Engineer: The target is an MmcQ/YjbR family DNA-binding protein from Rhodobacterales: MFEEFVERHCKSLPGARLAEPFGPDMYVWTVAEKMFAAYTKGSTGVSIRARSAQEAQKMIQQGKAVSAPYLKSGGWVMVEWRNTSPHELRRYITQSYAQVRAELNPNQQASLPPFDAAQFKG

The starting nanobody, numbered sequentially along its chain, is: QVQLQESGGGLVQAGGSLRLSCAASGRISDGLNIGWFRQAPGKEREFVAAVSWALDITYYADSVKGRFTISRDNAKNTVFLQMNSLKPEDTAVYYCAGVSINYRVSDEDKYAYWGKGTQVTVSS

In silico complex, binder last:
């Protein structure tokens, strides 16, 4: 099931935490209290942060993603299970996490376990 | 660090409406959600409603669904609670409060920022 794959991958990312701020069935993955992935139970995809607003628009124009529900600004998209291989899904989630982590202040980053962002430059 | 200040409380007849405001001083981060709680005399404080600062998501206690509407204006750094069809049972001090996105918005013990409260009195 794609939701189990997303959960396992998000959980493997350093310092990632699952939250359900709006009750059951709305899942938010955070690093240092900043969101990097979100989805609902039974959803058709996962919302993630693209590298930029420009990249988000390109992904949508190319049919790789749709507008993220509830997240209409700031470079967020939803990548859908039916249009995304497991390898692509892992990559998009990891890129979102890396982007969010890189934007944390130095004290927040220092409190997190190490993460090798270079592995995801491709 | 955010400071919250409520306004808009007062006396209203049953069936009437009031609009509460929660003004924040300082920047509200994307990792913060804003909620309203209320406490009637002699009762435990209870969750009323919450809105995400980053998401277009609202959440309501069952007792106020369909009567209350929470909203936000990010440019004014303000959250609003529109209270319609008020009942005497809605009489309480209403508190605006902030909580990390990591926690349930109904989990009062996790709220780190609290306003002073504003009194709402609904007469029958």
């Amino acid at each position: 099931m794609f939701e189990e794959f997303v959960e396992r991958h998000c959980k493997s990312l350093p310092g990632a935490r699952l939250a359900e701020p709006f009750g059951p069935d709305m899942y938010v993955w955070t690093v240092a209290e900043k969101m990097f992935a979100a989805y609902t139970k039974g959803s058709t995809g996962v919302s993630i942060r693209a590298r930029s607003a420009q990249e988000a628009q390109k992904m949508i124009q190319q049919g790789k993603a749709v507008s993220a529900p509830y997240l209409k600004s700031g470079g967020w998209v939803m990548v859908e299970w039916r249009n995304t291989s497991p390898h692509e899904l892992r990559r998009y989630i990891t890129q979102s996490y890396a982007q969010v982590r890189a934007e944390l202040n130095p004290n927040q980053q220092a409190s997190l376990p190490p993460f090798d962002a270079a592995q995801f430059k491709g | 660090q955010v400071q919250l200040q409520e306004s808009g409380g007062g006396l209203v007849q049953a069936g009437g409406s009031l609009r509460l405001s929660c003004a924040a001083s300082g920047r509200i981060s994307d990792g913060l959600n804003i909620g309203w709680f209320r406490q009637a005399p002699g009762k435990e404080r209870e969750f009323v409603a919450a809105v995400s600062w980053a998401l277009d998501i609202t959440y309501y206690a069952d007792s106020v669904k369909g009567r209350f509407t929470i909203s936000r204006d990010n440019a004014k750094n303000t959250v609003f609670l529109q209270m319609n069809s008020l009942k005497p049972e809605d009489t309480a001090v209403y508190y605006c409060a902030g909580v990390s996105i990591n926690y349930r918005v109904s989990d009062e013990d996790k709220y780190a920022y609290w306003g002073k409260g504003t009194q709402v009195t609904v007469s029958s």

Analyst: Every structure and binding outcome here comes from computation, not experiment.

Engineer: V105F, in the binder's CDR3: keep or toss, binding-wise?

Analyst: Toss; predicted binding worsens sharply. Val105 forms a backbone hydrogen bond with the target's Pro21 and packs against Pro21 and Phe22. Phenylalanine keeps all of that, so the contacts don't explain the loss. The ring may be too bulky beside this target loop.

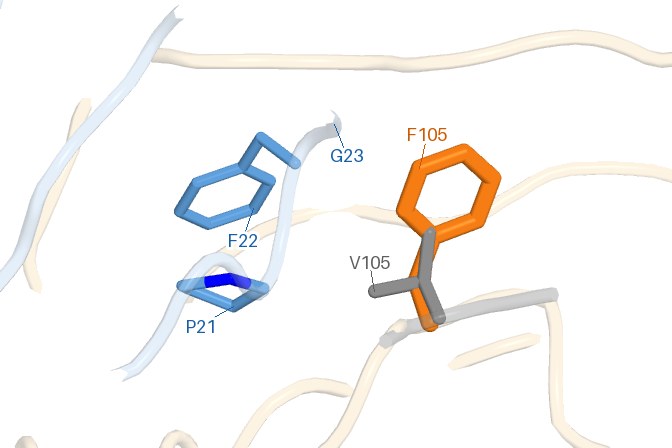
V105F beside target Pro21, Phe22 and Gly23, with the old side chain gray, the new one orange and target residues blue. Only one of the repeated predictions is pictured each time, with dashes for its possible hydrogen bonds; some don't hold up in repeat predictions, and the text doesn't count them.

Engineer: Is L55M, in CDR2, favourable or unfavourable for binding?

Analyst: Favourable, by prediction, and this variant becomes the parent. Leu55 rests on the target's Met35 and Leu71. Methionine keeps both and also reaches Phe22, so a longer, flexible side chain seems to suit this hydrophobic patch.

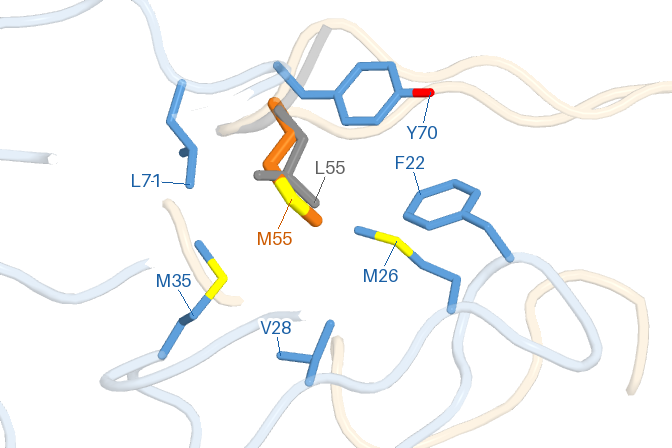
L55M among target Phe22, Met26, Val28, Met35, Tyr70 and Leu71.

Engineer: Is the I101M variant, in CDR3, likely to gain or lose affinity?

Analyst: Likely neither; predicted affinity holds, and Ile101 stays. Methionine trades contact with the target's Glu33 for Pro21, Val28 and Thr30. Meanwhile, binder Ser100 goes from hydrogen bonding with Glu33 to merely touching it. The gains and losses may cancel.

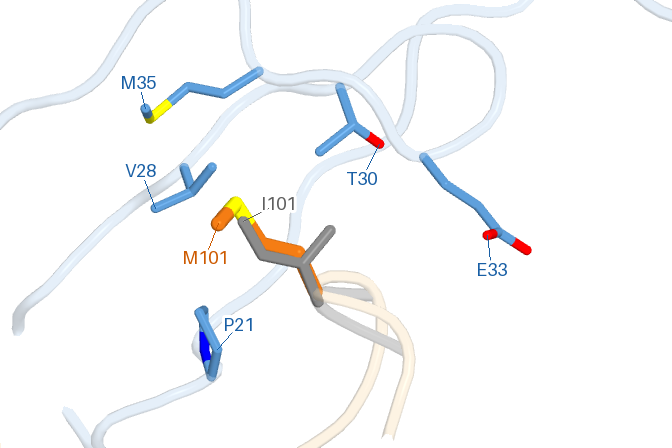
I101M with target Pro21, Val28, Thr30, Glu33 and Met35.

Engineer: Does I101R weaken or strengthen the association?

Analyst: It weakens it greatly in the model. Arginine leaves the target's Glu33 and lies against Thr30 and Met35, forming no salt bridge. Since isoleucine and methionine both fit, an unpaired charge on this largely nonpolar surface is a plausible cause.

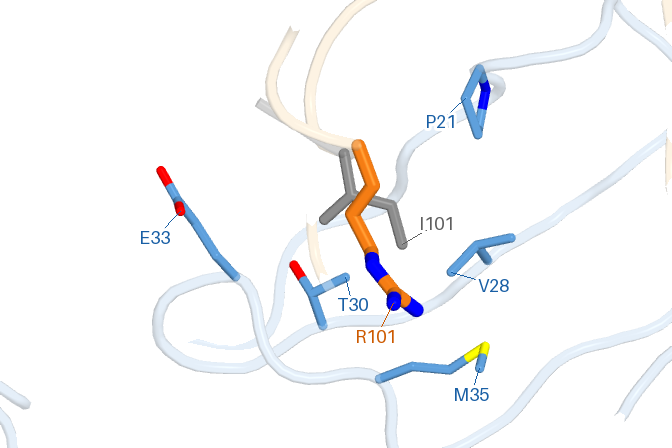
I101R with target Pro21, Val28, Thr30, Glu33 and Met35.

Engineer: N33A, in CDR1: keep or toss?

Analyst: Toss; computed binding is much worse. The binder's Asn33 packs against the target's Phe22, while alanine holds no lasting contact. Binder Ser100 and Ile101 also lose their hold on target Glu33, which suggests that the asparagine helps position CDR3.

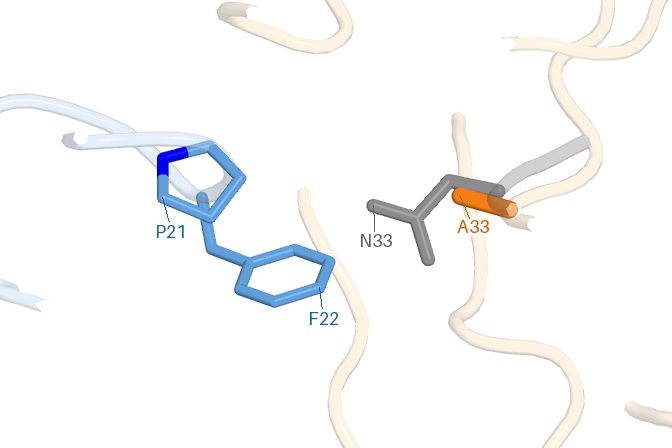
N33A near target Pro21 and Phe22.

Engineer: Is N33F favourable or unfavourable?

Analyst: Strongly unfavourable, the prediction says. Phenylalanine still touches the target's Phe22, but binder Ser52 no longer does. The larger ring may disturb the fit around Phe22.

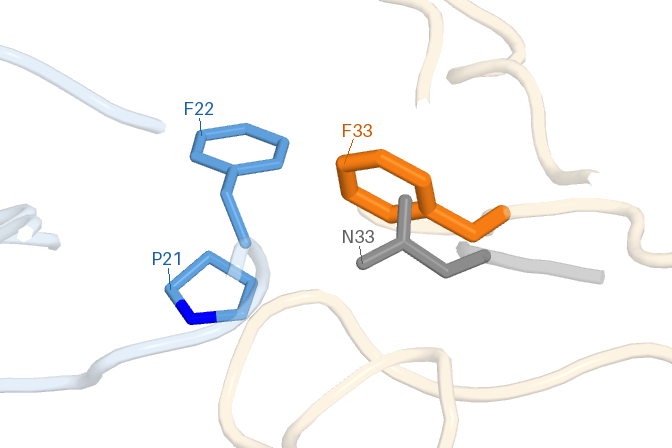
N33F near target Pro21 and Phe22.

Engineer: Take S29E in CDR1 together with A54I in CDR2. Should affinity rise or fall?

Analyst: It is predicted to rise, and both mutations enter the parent. Ser29 only grazes the target's Lys34, whereas glutamate forms a salt bridge with it. Ala54 hardly reaches the target's Leu71, whereas isoleucine nestles against Met35, Leu71 and Trp76. Both changes make chemical sense, but they arrive together, so neither can take the credit alone.

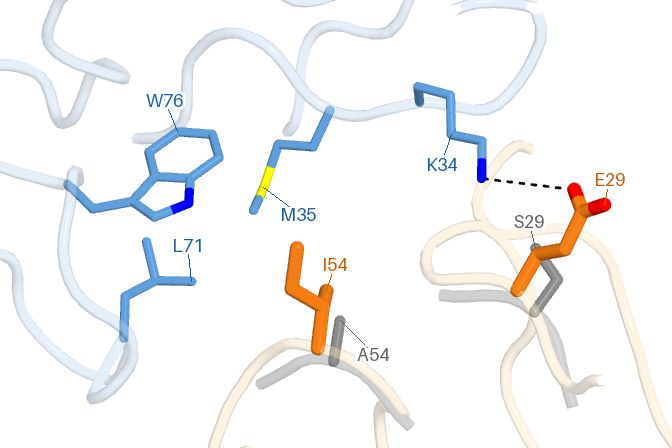
S29E and A54I with target Lys34, Met35, Leu71 and Trp76.

Engineer: Does S52F, in CDR2, weaken or strengthen the association?

Analyst: It weakens the modelled association considerably. Ser52 touches the target's Phe22, and phenylalanine extends to Met26 and Val28 as well. Binder Met55 and Ile101 pick up target Tyr70 and Thr30, respectively. However, binder Asn33 loses Phe22, and Arg104 stops packing on target Glu20. The ring probably wins its contacts by displacing neighbours.

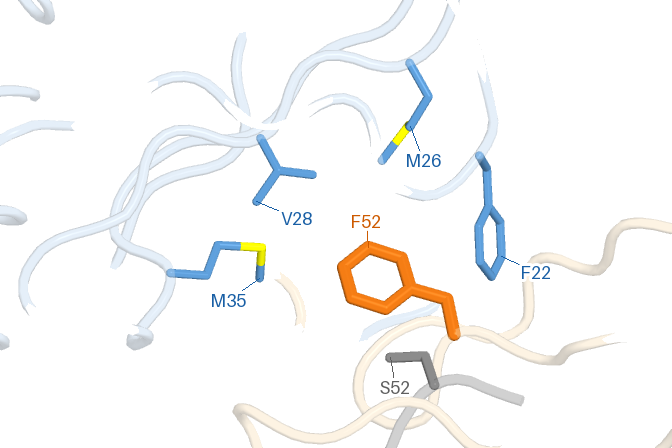
S52F among target Phe22, Met26, Val28 and Met35.

Engineer: Keep or toss N33R?

Analyst: Toss; predicted binding drops steeply. Arginine gives up the target's Phe22 for a hydrogen bond to the Pro21 backbone. Binder Met55 and Ile101 gain some packing, but the Ser100 hydrogen bond to target Glu33 goes, as does packing of Ile101 on Val28 and Arg104 on Glu20. With smaller, aromatic and charged replacements all faring badly, asparagine's size and polarity seem well matched here.

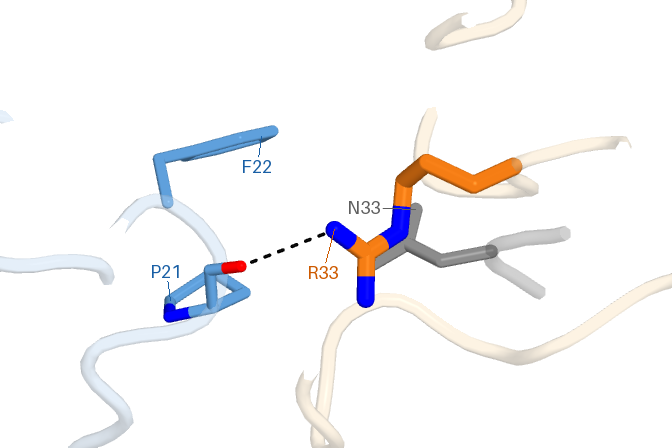
N33R near target Pro21 and Phe22.

Engineer: Is V51I, in CDR2, favourable or unfavourable?

Analyst: Neither; it looks neutral in the prediction, so Val51 stays. Both side chains only brush the target's Phe22, which probably leaves the extra carbon little to do.

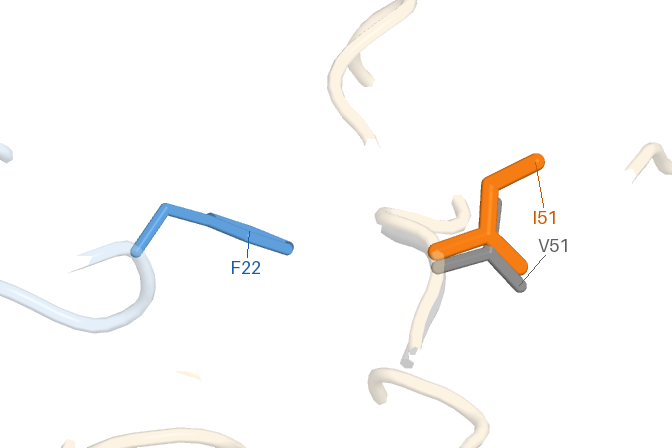
V51I near target Phe22.

Engineer: Is Y59I, also in CDR2, likely to gain or lose affinity?

Analyst: Likely to gain, by computation, and it joins the parent. Tyrosine and isoleucine both lie against the target's Phe22. The new contacts appear elsewhere: binder Met55 reaches target Tyr70, and Ile101 reaches Pro21. The more compact side chain may let the surrounding loops settle closer.

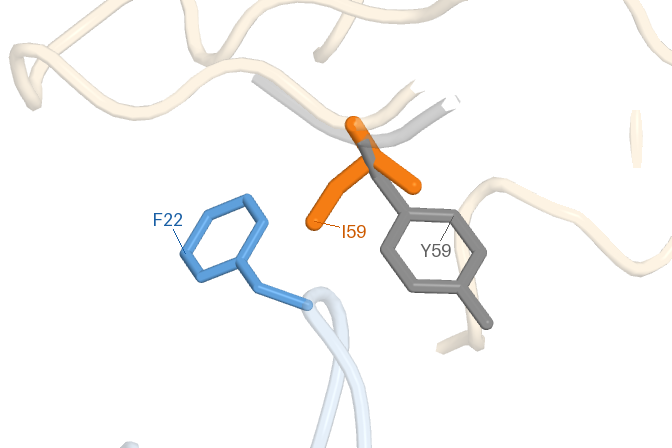
Y59I beside target Phe22.

Engineer: Does M55F weaken or strengthen the association?

Analyst: It is expected to weaken it. Met55 now touches the target's Phe22, Met26, Met35, Tyr70 and Leu71, and phenylalanine adds Val28 and Ala38. Binder Asp30 gains a salt bridge with target Lys34, but binder Arg72 comes close to the like-charged target Lys72. That repulsion could outweigh the gains, or the rigid ring may fit less comfortably than methionine.

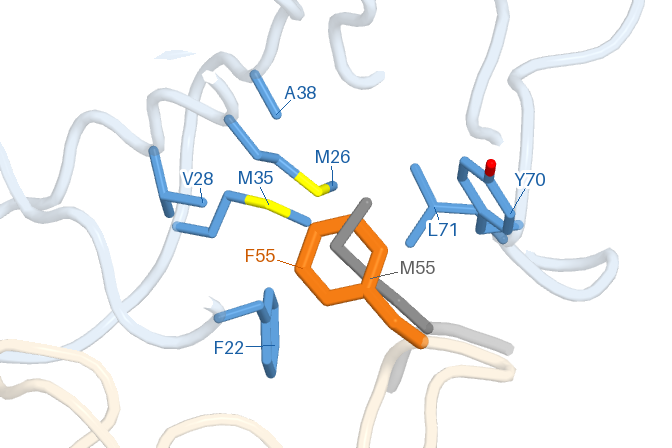
M55F among target Phe22, Met26, Val28, Met35, Ala38, Tyr70 and Leu71.

Engineer: S52M: keep or toss?

Analyst: Toss; modelled binding is far poorer. Methionine keeps the target's Phe22 and adds Val28, but binder Asn33 loses Phe22, just as with S52F. Binder Asp56 also loses its backbone hydrogen bond and packing with target Tyr70. Position 52 seems to lack room for a large side chain, even a flexible one.

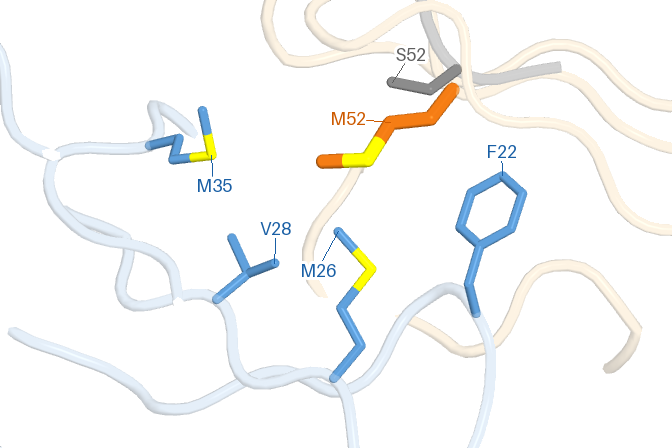
S52M among target Phe22, Met26, Val28 and Met35.

Engineer: Is Y103F, in CDR3, favourable or unfavourable?

Analyst: Neither, as predicted binding is about the same, and the parent keeps Tyr103. Either ring only skims the target's Arg17 and Pro21, so the hydroxyl appears to contribute little.

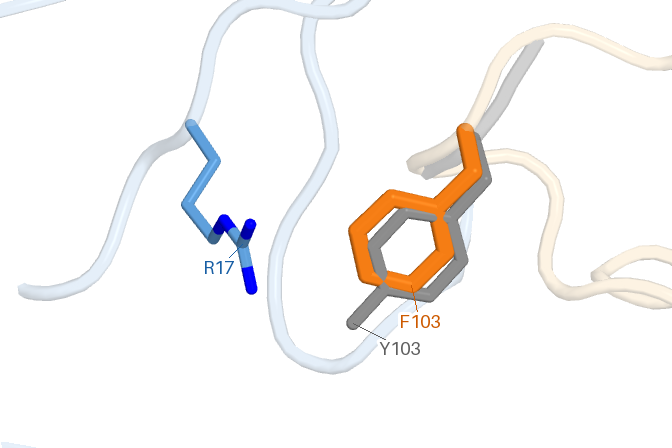
Y103F near target Arg17.

Engineer: With N102S and Y103F together, is affinity likely to be gained or lost?

Analyst: Likely lost, in the model. Asn102 packs against the target's Arg17 and hydrogen bonds to Thr30. Serine does neither, making only glancing contact with Ala19, Thr30 and Glu33, while Phe103 just brushes Pro21. Binder Met55 also loses target Met26, and Ile101 loses Glu33. Because Y103F alone looks neutral, N102S is the probable cause, perhaps because serine is too short to bond with Thr30.

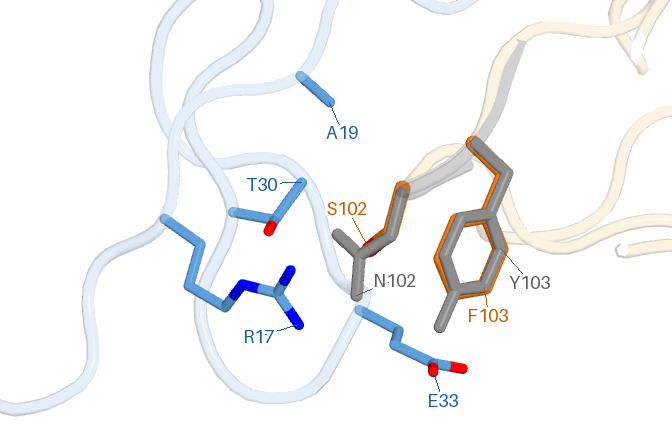
N102S and Y103F with target Arg17, Ala19, Thr30 and Glu33.

Engineer: Does G31K in CDR1, paired with S100N in CDR3, weaken or strengthen the association?

Analyst: The pair is predicted to weaken it. Gly31 is barely in reach of the target's Glu33 and Lys34, and lysine packs on Glu33 without forming a salt bridge. Asn100 touches Glu33 too, but lacks the hydrogen bond of Ser100. Binder Asp30 and Asp56 gain salt bridges to target Lys34 and Lys72, respectively, while Glu29 loses its bridge to Lys34 and Ile101 loses Pro21. The broken polar pairings may matter, but the two mutations' effects can't be separated.

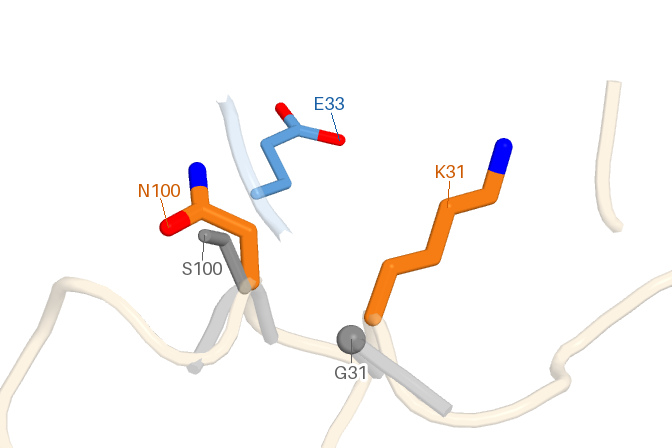
G31K and S100N beside target Glu33.

Engineer: V105T: keep or toss?

Analyst: Toss; computed binding worsens. Threonine keeps valine's backbone hydrogen bond to the target's Pro21 and its packing on Phe22, and even adds a hydrogen bond to the Pro21 backbone. The contacts alone don't account for the decline. Taken with V105F, it suggests that this spot prefers a side chain that is both compact and nonpolar.

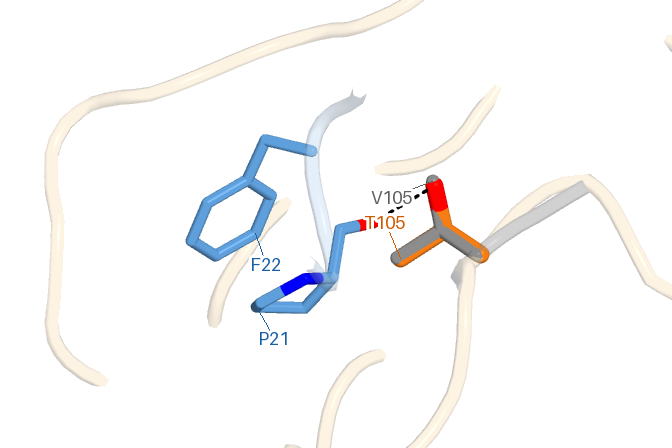
V105T beside target Pro21 and Phe22.

Engineer: Which design comes out best overall?

Analyst: The parent carrying S29E, A54I, L55M and Y59I. Its predicted binding is far better than the starting nanobody's, and its interface is modelled with confidence. Its sequence is: QVQLQESGGGLVQAGGSLRLSCAASGRIEDGLNIGWFRQAPGKEREFVAAVSWIMDITIYADSVKGRFTISRDNAKNTVFLQMNSLKPEDTAVYYCAGVSINYRVSDEDKYAYWGKGTQVTVSS

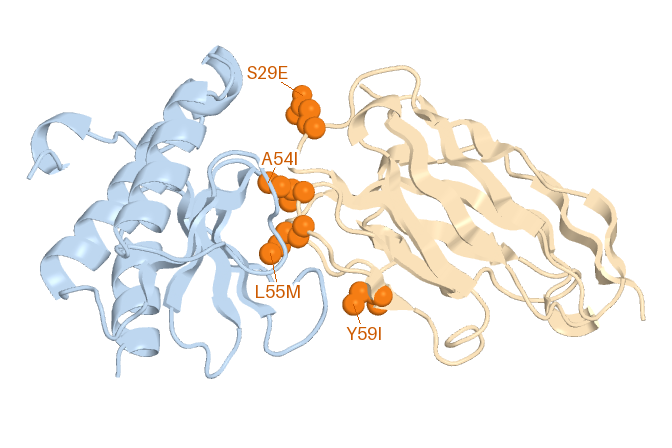
The final complex, with the target pale blue, the binder pale orange and side chains that differ from the start as orange spheres.

Engineer: What does this target want from a binder?

Analyst: The predictions favour a close fit around the target's Phe22, supplied by binder Asn33, Ser52, Met55, Ile57, Ile59 and Val105. They prefer asparagine at 33, a small residue at 52, isoleucine over tyrosine at 59, and a compact nonpolar side chain at 105. On the adjoining hydrophobic patch, the best design sets Ile54 against target Met35, Leu71 and Trp76, and flexible methionine does best of the residues tried at 55. Position 101 accepts isoleucine or methionine.

The favoured polar contacts pair binder Glu29 with target Lys34, Ser100 with Glu33, Asn102 with Thr30, and Arg104 with Glu20. Backbone hydrogen bonds also link binder Asp56 to target Tyr70 and Val105 to Pro21. Conservative swaps at binder positions 51 and 103 change little.

The predictions disfavour bulk at binder positions 33, 52 and 105, alanine at 33, phenylalanine at 55, arginine at 101, threonine at 105 and, probably, shortening Asn102. Extra contacts are no guarantee of better predicted binding, especially when they come at the expense of neighbouring residues.